# Mutating a nanobody against a ribonuclease HI family protein

Target, a ribonuclease HI family protein: MYKLFTDGGARGNPGPAAIGAFIFDNEDNLAAFDGKYLGEATNNEAEYNALILGLTLANKEGIKEIDCFLDSELVVKQLNGQYLVKQEHLQKLKAEVQDLVFLFEKIAIHHVPREQNKHADRMVNVILDSIQ

Starting nanobody: QVQLVESGGGLVQAGGSLRLSCAASGITVSSYGMGWYRQAPGKERELVAGIGRVGGRTYYADSVKGRFTISRDNAKNTVYLQMNSLKPEDTAVYYCAANSGNFGGERYWGQGTQVTVSS

This is the structural model for those sequences.
């Protein structure tokens, strides 16, 4: 089972934002990664865009079965249907995620503490530091 | 009791066309991501075309892009695959599939319909 780790964050809410995604294989070897600067975004927009980046990357790599790990409990609960998404722009991002989900034969999403998402978190910070 | 019933398969000459239909019951096709998969003998099942929930985007495998078109008729609760310029390589069993787009959600499959393209 491949594992996708994503993180998105902004300096300010909203503010300059960046996203990162890391994919590991079933032996925990790095299979793929990506990251980019988003421009101005909220923390939640960044988290959703990070997942979209990661799932897009996984599909390009031909991955059919994947577990997704985020350190945003709110976004995980929204995507699992436990919390409503009231803001229209987040509803659009959620719909983009759902359109990507059908590309996978098996896919799950899990919340993890930030300590277990170090690579994606560090990529976000490196990108934001580099644009100062 | 979700059922997906494919129809429209058959034997066709290379360069010809077929239209596959997937009639759904137990779900509303506008509320699900819908897709067509195919499996040739000795090969893994592959996603050929997909259509997201209402207002969602479409997806096509590179091997069929420009030749196949997925569409949805919500009034008939039916999904179609229009297949043009068929090639012998398109020979496979074609399956309709549905999922809610939710993580960990169930995927539903039809029984499949055979498409055979002769040279």
């Amino acid at each position: 089972m491949y594992k996708l780790f994503t993180d998105g964050g902004a300096r300010g809410n909203p503010g300059p934002a960046a996203i990162g995604a890391f994919i590991f294989d079933n032996e925990d070897n790095l299979a793929a990664f990506d990251g980019k600067y988003l421009g101005e975004a909220t923390n939640n927009e960044a988290e959703y865009n990070a997942l979209i980046l990661g799932l897009t990357l996984a599909n390009k790599e031909g991955i059919k079965e994947i577990d997704c790990f985020l350190d945003s409990e709110l976004v995980v609960k929204q995507l699992n249907g436990q919390y409503l998404v009231k803001q229209e722009h987040l509803q659009k991002l959620k719909a983009e995620v759902q359109d990507l989900v059908f590309l996978f034969e098996k896919i799950a999403i899990h919340h993890v503490p930030r300590e277990q998402n170090k690579h994606a978190d560090r990529m976000v910070n490196v990108i934001l530091d580099s644009i100062q | 009791q979700v059922q997906l019933v494919e129809s429209g398969g058959g034997l066709v000459q290379a360069g010809g066309s077929l239209r596959l239909s997937c009639a759904a019951s137990g779900i509303t096709v506008s509320s699900y991501g819908m897709g067509w998969y195919r499996q040739a003998p000795g090969k893994e099942r592959e996603l050929v075309a997909g259509i997201g929930r209402v207002g969602g985007r479409t997806y096509y495998a590179d091997s069929v892009k420009g030749r196949f078109t997925i569409s949805r008729d919500n009034a008939k609760n039916t999904v179609y695959l229009q297949m043009n310029s068929l090639k012998p390589e398109d020979t496979a069993v074609y399956y309709c599939a549905a999922n809610s787009g939710n993580f960990g959600g169930e995927r539903y499959w039809g029984q499949g319909t055979q498409v055979t393209v002769s040279s």

The site centres on the target's helical stretch from K92 to L103 and its strand from I107 to I109. The binder's CDR2 loop faces the helix, while CDR3 reaches both helix and strand. Numbering is sequential along each chain, not by an antibody scheme.

All structures and effects on binding here are computed, not measured. Each candidate adds mutations to the incumbent, the best binder so far, and is compared with it.

## G to P at position 101, F to H at position 103

In CDR3, G101 grazes target Q98 and V101, while F103 packs against target L79, V97, V101, I107, A108 and I109. Scoring the pair suggests much poorer binding. No reliable pose emerges. Histidine probably suits this hydrophobic patch poorly, and proline may distort the loop.

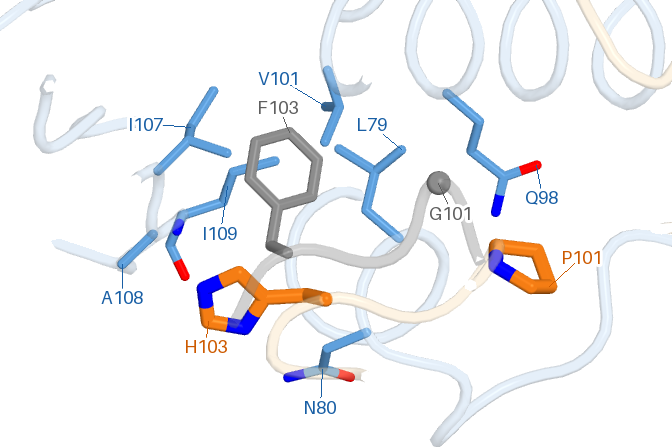
Binder H103 and P101 near target L79, V101 and I107, with old side chains gray, new ones orange and target residues blue. Here and below, any dashes link polar atoms that lie close in one sampled model; the text goes by what most predictions agree on, which may be fewer bonds.

## G to I at position 52, F to N at position 103

G52 in CDR2 lightly touches target D99 and F102; binder F103 covers the hydrophobic patch. The computed result is far weaker binding. The pose is uncertain, but small, polar asparagine is unlikely to replace an aromatic ring's packing.

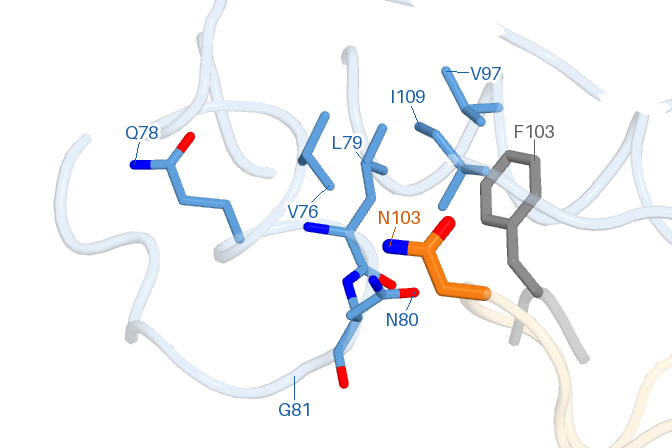
F to N at position 103, overlaid on the incumbent's pose, near target L79, V97 and I109.

## G to D at position 52, G to L at position 104

Binder G52 skims target D99 and F102, and G104 in CDR3 shares a backbone hydrogen bond with target I107. These mutations greatly weaken predicted binding. With no dependable pose, explanations are tentative: aspartate may repel target D99, and leucine may disturb the backbone pairing.

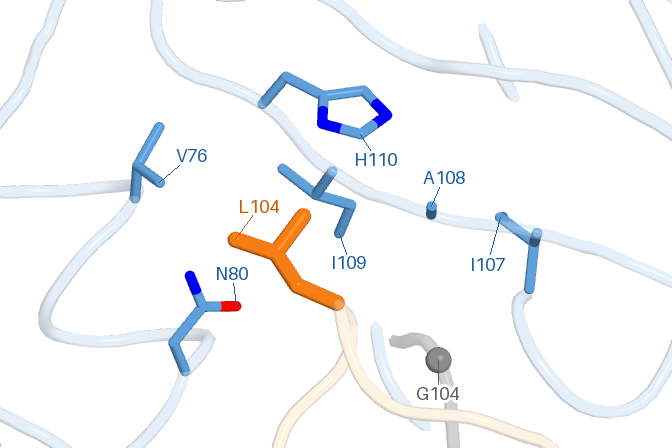
G to L at position 104, near target N80, I107 and I109.

## G to I at position 50, G to Y at position 52

Both CDR2 glycines brush target F102, and G52 also reaches target D99. With these mutations, the binder is expected to bind about as strongly, so the starting design stays the incumbent.

Binder I50 packs against target F102 and L103, and binder Y52 against target D99. Binder R53 and V54 gain helix packing, but framework L47 and Y59 lose theirs on target L103. Gains and losses may cancel.

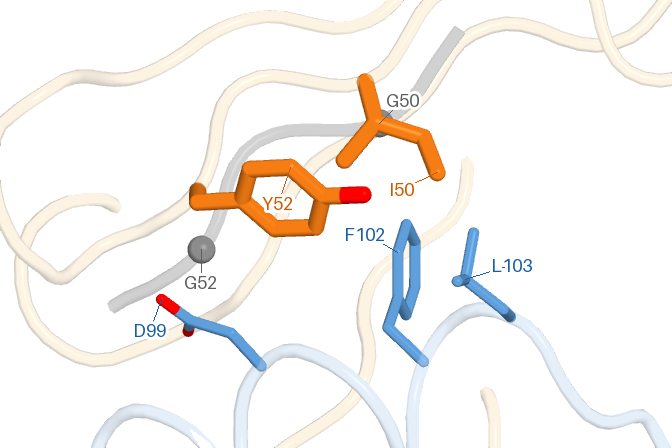
New binder residues I50 and Y52 beside target D99, F102 and L103.

## F to W at position 103, R to K at position 107

Binder F103 occupies the hydrophobic patch, and R107 in CDR3 hydrogen-bonds to the backbone of target F102 and F104. Scoring this candidate suggests much poorer binding. It has no convincing pose. Lysine keeps the positive charge, so the likelier problem is tryptophan's extra bulk.

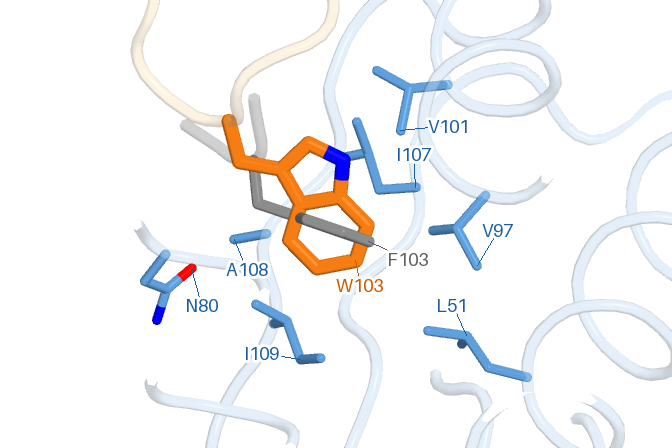
F to W at position 103, among target V97, V101, I107 and I109.

## G to A at position 52, R to N at position 57

In CDR2, G52 grazes target D99 and F102, while R57 forms a salt bridge with target E96. The calculation gives weaker binding. No pose is well defined, but neutral asparagine cannot keep the salt bridge, a plausible cost.

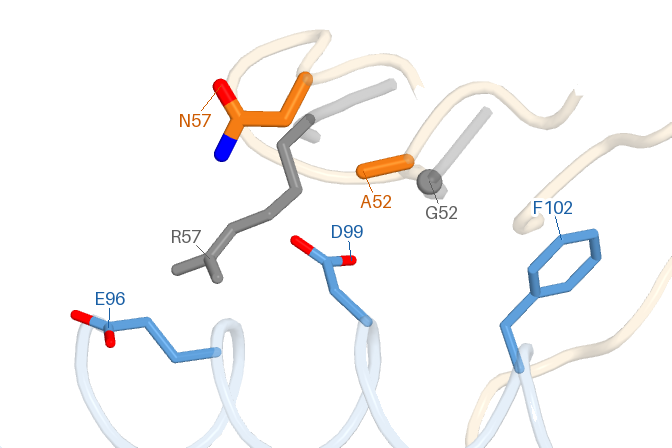
New binder residues N57 and A52 near target E96, D99 and F102.

## G to Q at position 101, G to S at position 104

Binder G101 brushes target Q98 and V101; binder G104 pairs with target I107. Replacing both sharply weakens predicted binding. The binder's placement is unresolved. Glycine permits backbone angles that other residues resist, and CDR3 may need them.

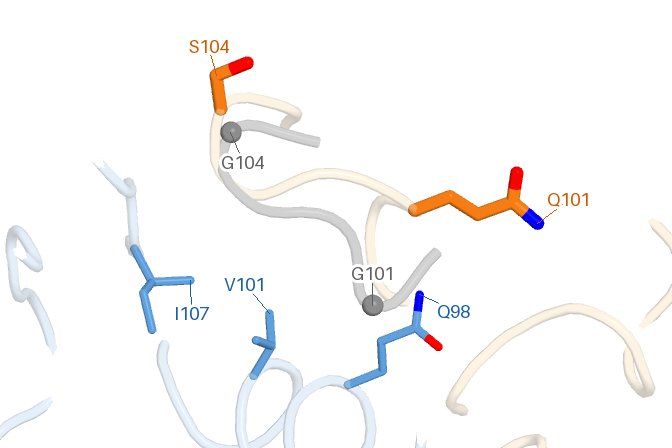
New binder residues Q101 and S104, overlaid on the incumbent's pose, near target Q98, V101 and I107.

## G to A at position 56, G to S at position 104

G56 in CDR2 just reaches target D99, and binder G104 bonds to the backbone of target I107. Mutated this way, the binder is expected to bind far less strongly. Again no firm pose appears. Every candidate replacing binder G104 has fared badly, which implicates that position without isolating it.

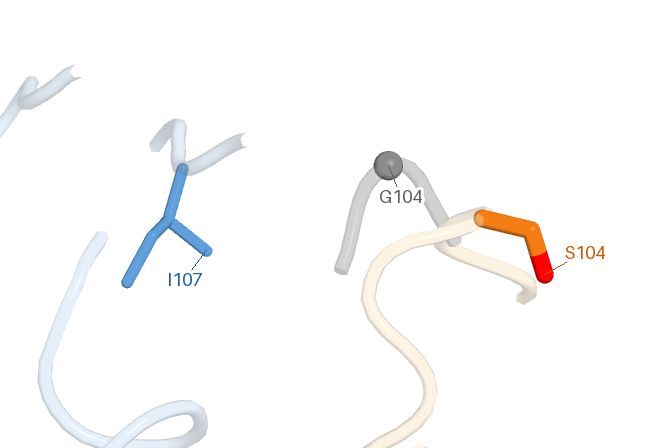
G to S at position 104, beside target I107.

## G to P at position 33, N to G at position 102

G33 in CDR1 has no consistent target contact, whereas N102 in CDR3 hydrogen-bonds to target Q98. Scoring these mutations suggests poorer binding. The pose is unreliable. Losing the amide may cost that bond, or proline may strain CDR1.

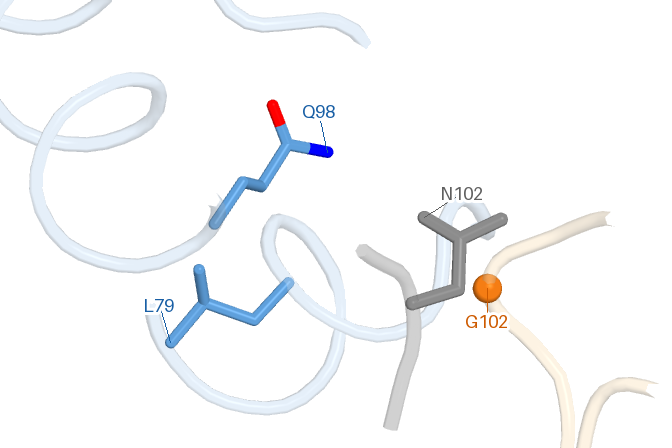
N to G at position 102, overlaid on the incumbent's pose, near target L79 and Q98.

## R to D at position 53, R to Y at position 107

R53 in CDR2 hydrogen-bonds to target Q98, and binder R107 to the backbone of target F102 and F104. Computed binding is weaker, with no trustworthy pose. Removing two positive charges and adding a negative one probably works against a helix bearing target E96 and D99.

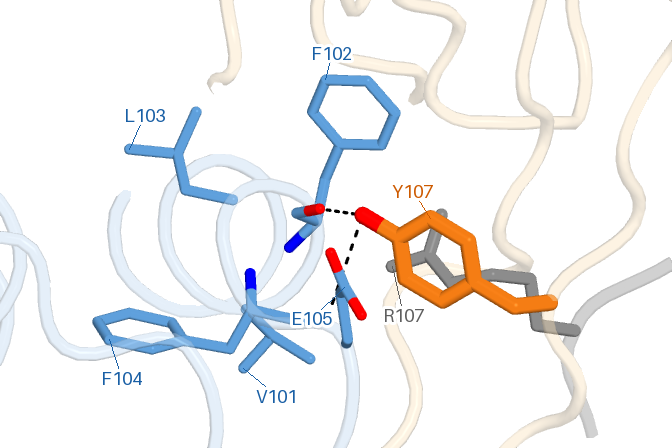
R to Y at position 107, near target F102, F104 and E105.

## G to F at position 50, G to D at position 55

In CDR2, G50 skims target F102, and G55 makes no lasting contact. The pair improves predicted binding, and this candidate becomes the incumbent.

Binder F50 packs against target D99 and F102, while binder D55 has no steady partner. Framework Y37 gains packing on target F102, and binder R53 on target A95 and Q98, although binder L47 and Y59 lose theirs on target L103. The new ring plausibly fills space that glycine left empty, but aspartate may also contribute.

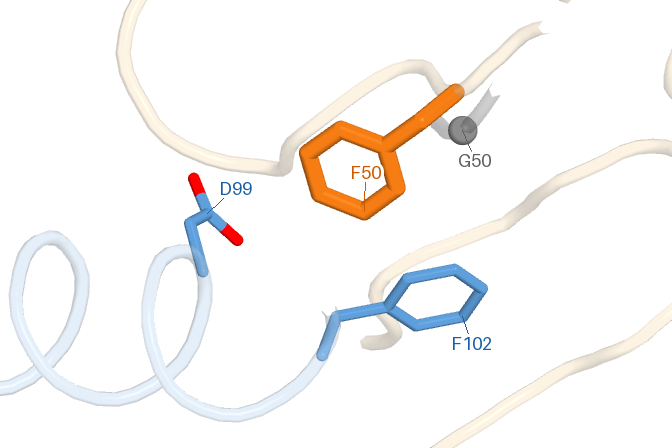
G to F at position 50, beside target D99 and F102.

## A to N at position 97, G to N at position 101

In CDR3, A97 lightly touches target F102, and G101 grazes target Q98 and V101. With asparagine at both, the binder is predicted to bind much less strongly. No clear pose results. The larger, polar side chains may crowd the helix or reshape the loop.

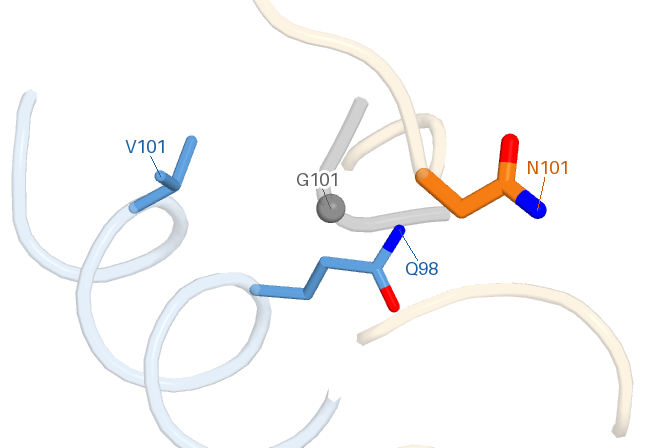
G to N at position 101, near target Q98 and V101.

## A to I at position 98, R to L at position 107

A98 in CDR3 brushes target F102. Binder R107 now packs against that residue, besides bonding to the backbone of target F102 and F104. Scoring the pair suggests poorer binding.

Binder I98 still only brushes target F102. Binder L107 keeps the packing but loses the hydrogen bonds, which likely outweighs new contacts from binder L47 and Y59 to target F102 and L103, respectively.

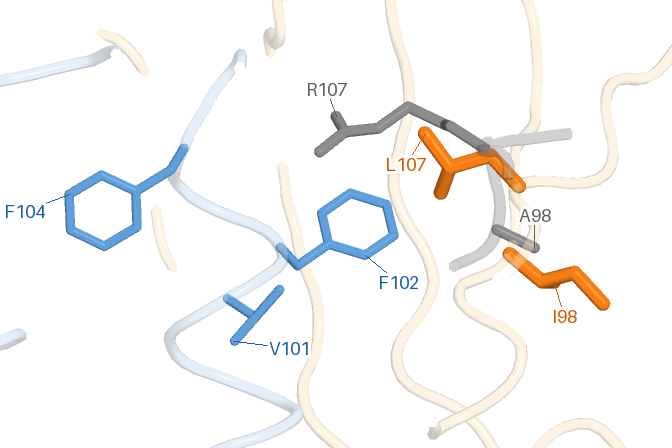
New binder residues L107 and I98 near target V101, F102 and F104.

## F to Y at position 50, R to N at position 107

Binder F50 rests on target D99 and F102; binder R107 holds target F102 and the backbone of target F104. The computation gives far weaker binding.

Binder Y50 keeps its packing and adds a hydrogen bond to target D99, and binder L47 and Y59 again gain contacts. Binder N107, however, scarcely reaches target F102. Asparagine seems too short to bond to the target backbone, though burying tyrosine's hydroxyl could also carry a cost.

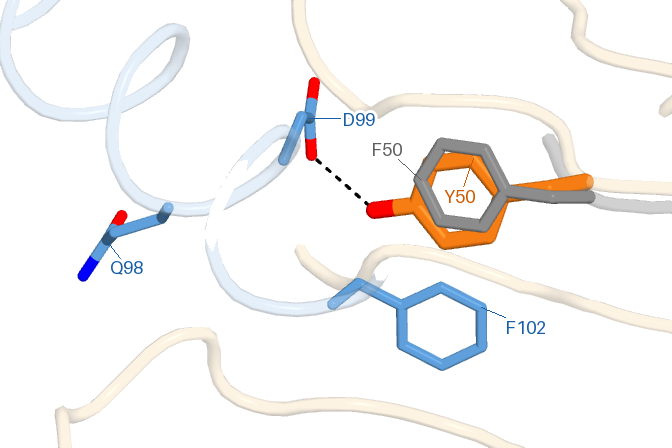
F to Y at position 50, near target Q98, D99 and F102.

## N to G at position 99, R to K at position 107

N99 and R107 in CDR3 both lie against target F102, and R107 bonds to the backbone of target F102 and F104. These mutations greatly improve predicted binding, giving a new incumbent.

Binder K107 keeps the packing and hydrogen bond at target F102, though not the bond to target F104. Binder G99 only grazes target F102. Binder Y59 regains target L103, while binder R53 loses packing on target D99.

These contacts do not explain so large a gain; perhaps glycine relaxes the loop. Lysine's acceptability here also points toward tryptophan as the problem in the earlier lysine candidate.

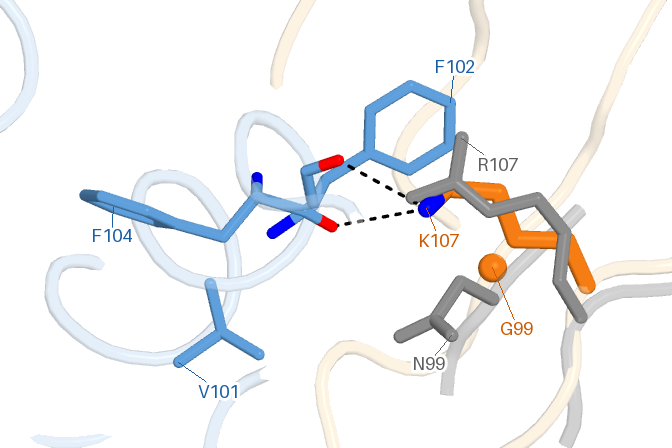
New binder residues K107 and G99 near target V101, F102 and F104.

## The resulting design

Best design overall: QVQLVESGGGLVQAGGSLRLSCAASGITVSSYGMGWYRQAPGKERELVAFIGRVDGRTYYADSVKGRFTISRDNAKNTVYLQMNSLKPEDTAVYYCAAGSGNFGGEKYWGQGTQVTVSS

It carries G to F at position 50, G to D at position 55, N to G at position 99 and R to K at position 107. Its predicted binding is far better than the starting design's. In its confidently modelled interface, binder D55 and R53 form salt bridges with target K92 and D99, respectively.

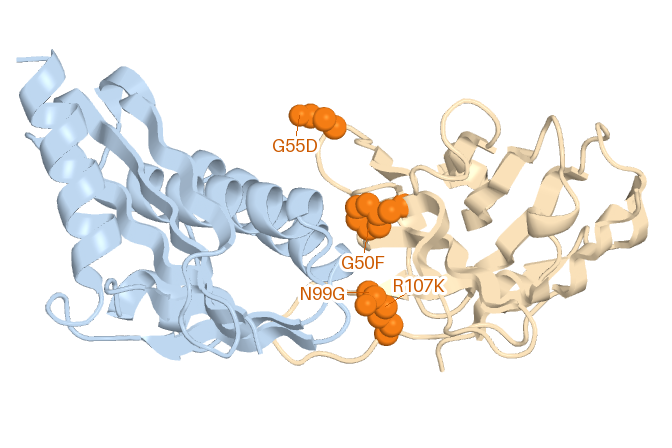
The whole complex, with the target pale blue, the binder pale orange and side chains that differ from the start as orange spheres.

## What this target wants

Because the mutations come in pairs, single-position preferences are inferences. The predictions favor phenylalanine at binder position 103, on the hydrophobic patch, and glycine at 104, pairing with the target strand. Around target F102 and L103, they favor phenylalanine at binder position 50, supported by framework Y37, L47 and Y59.

Binder position 107 does best with a long, positive hydrogen-bond donor, particularly lysine combined with glycine at 99. The predictions also favor keeping binder R53 and R57 opposite the helix's acidic residues, and binder N102 beside target Q98.

They disfavor polar or bulkier replacements for binder F103, substitutions at binder G101 or G104, and uncharged residues at binder position 107.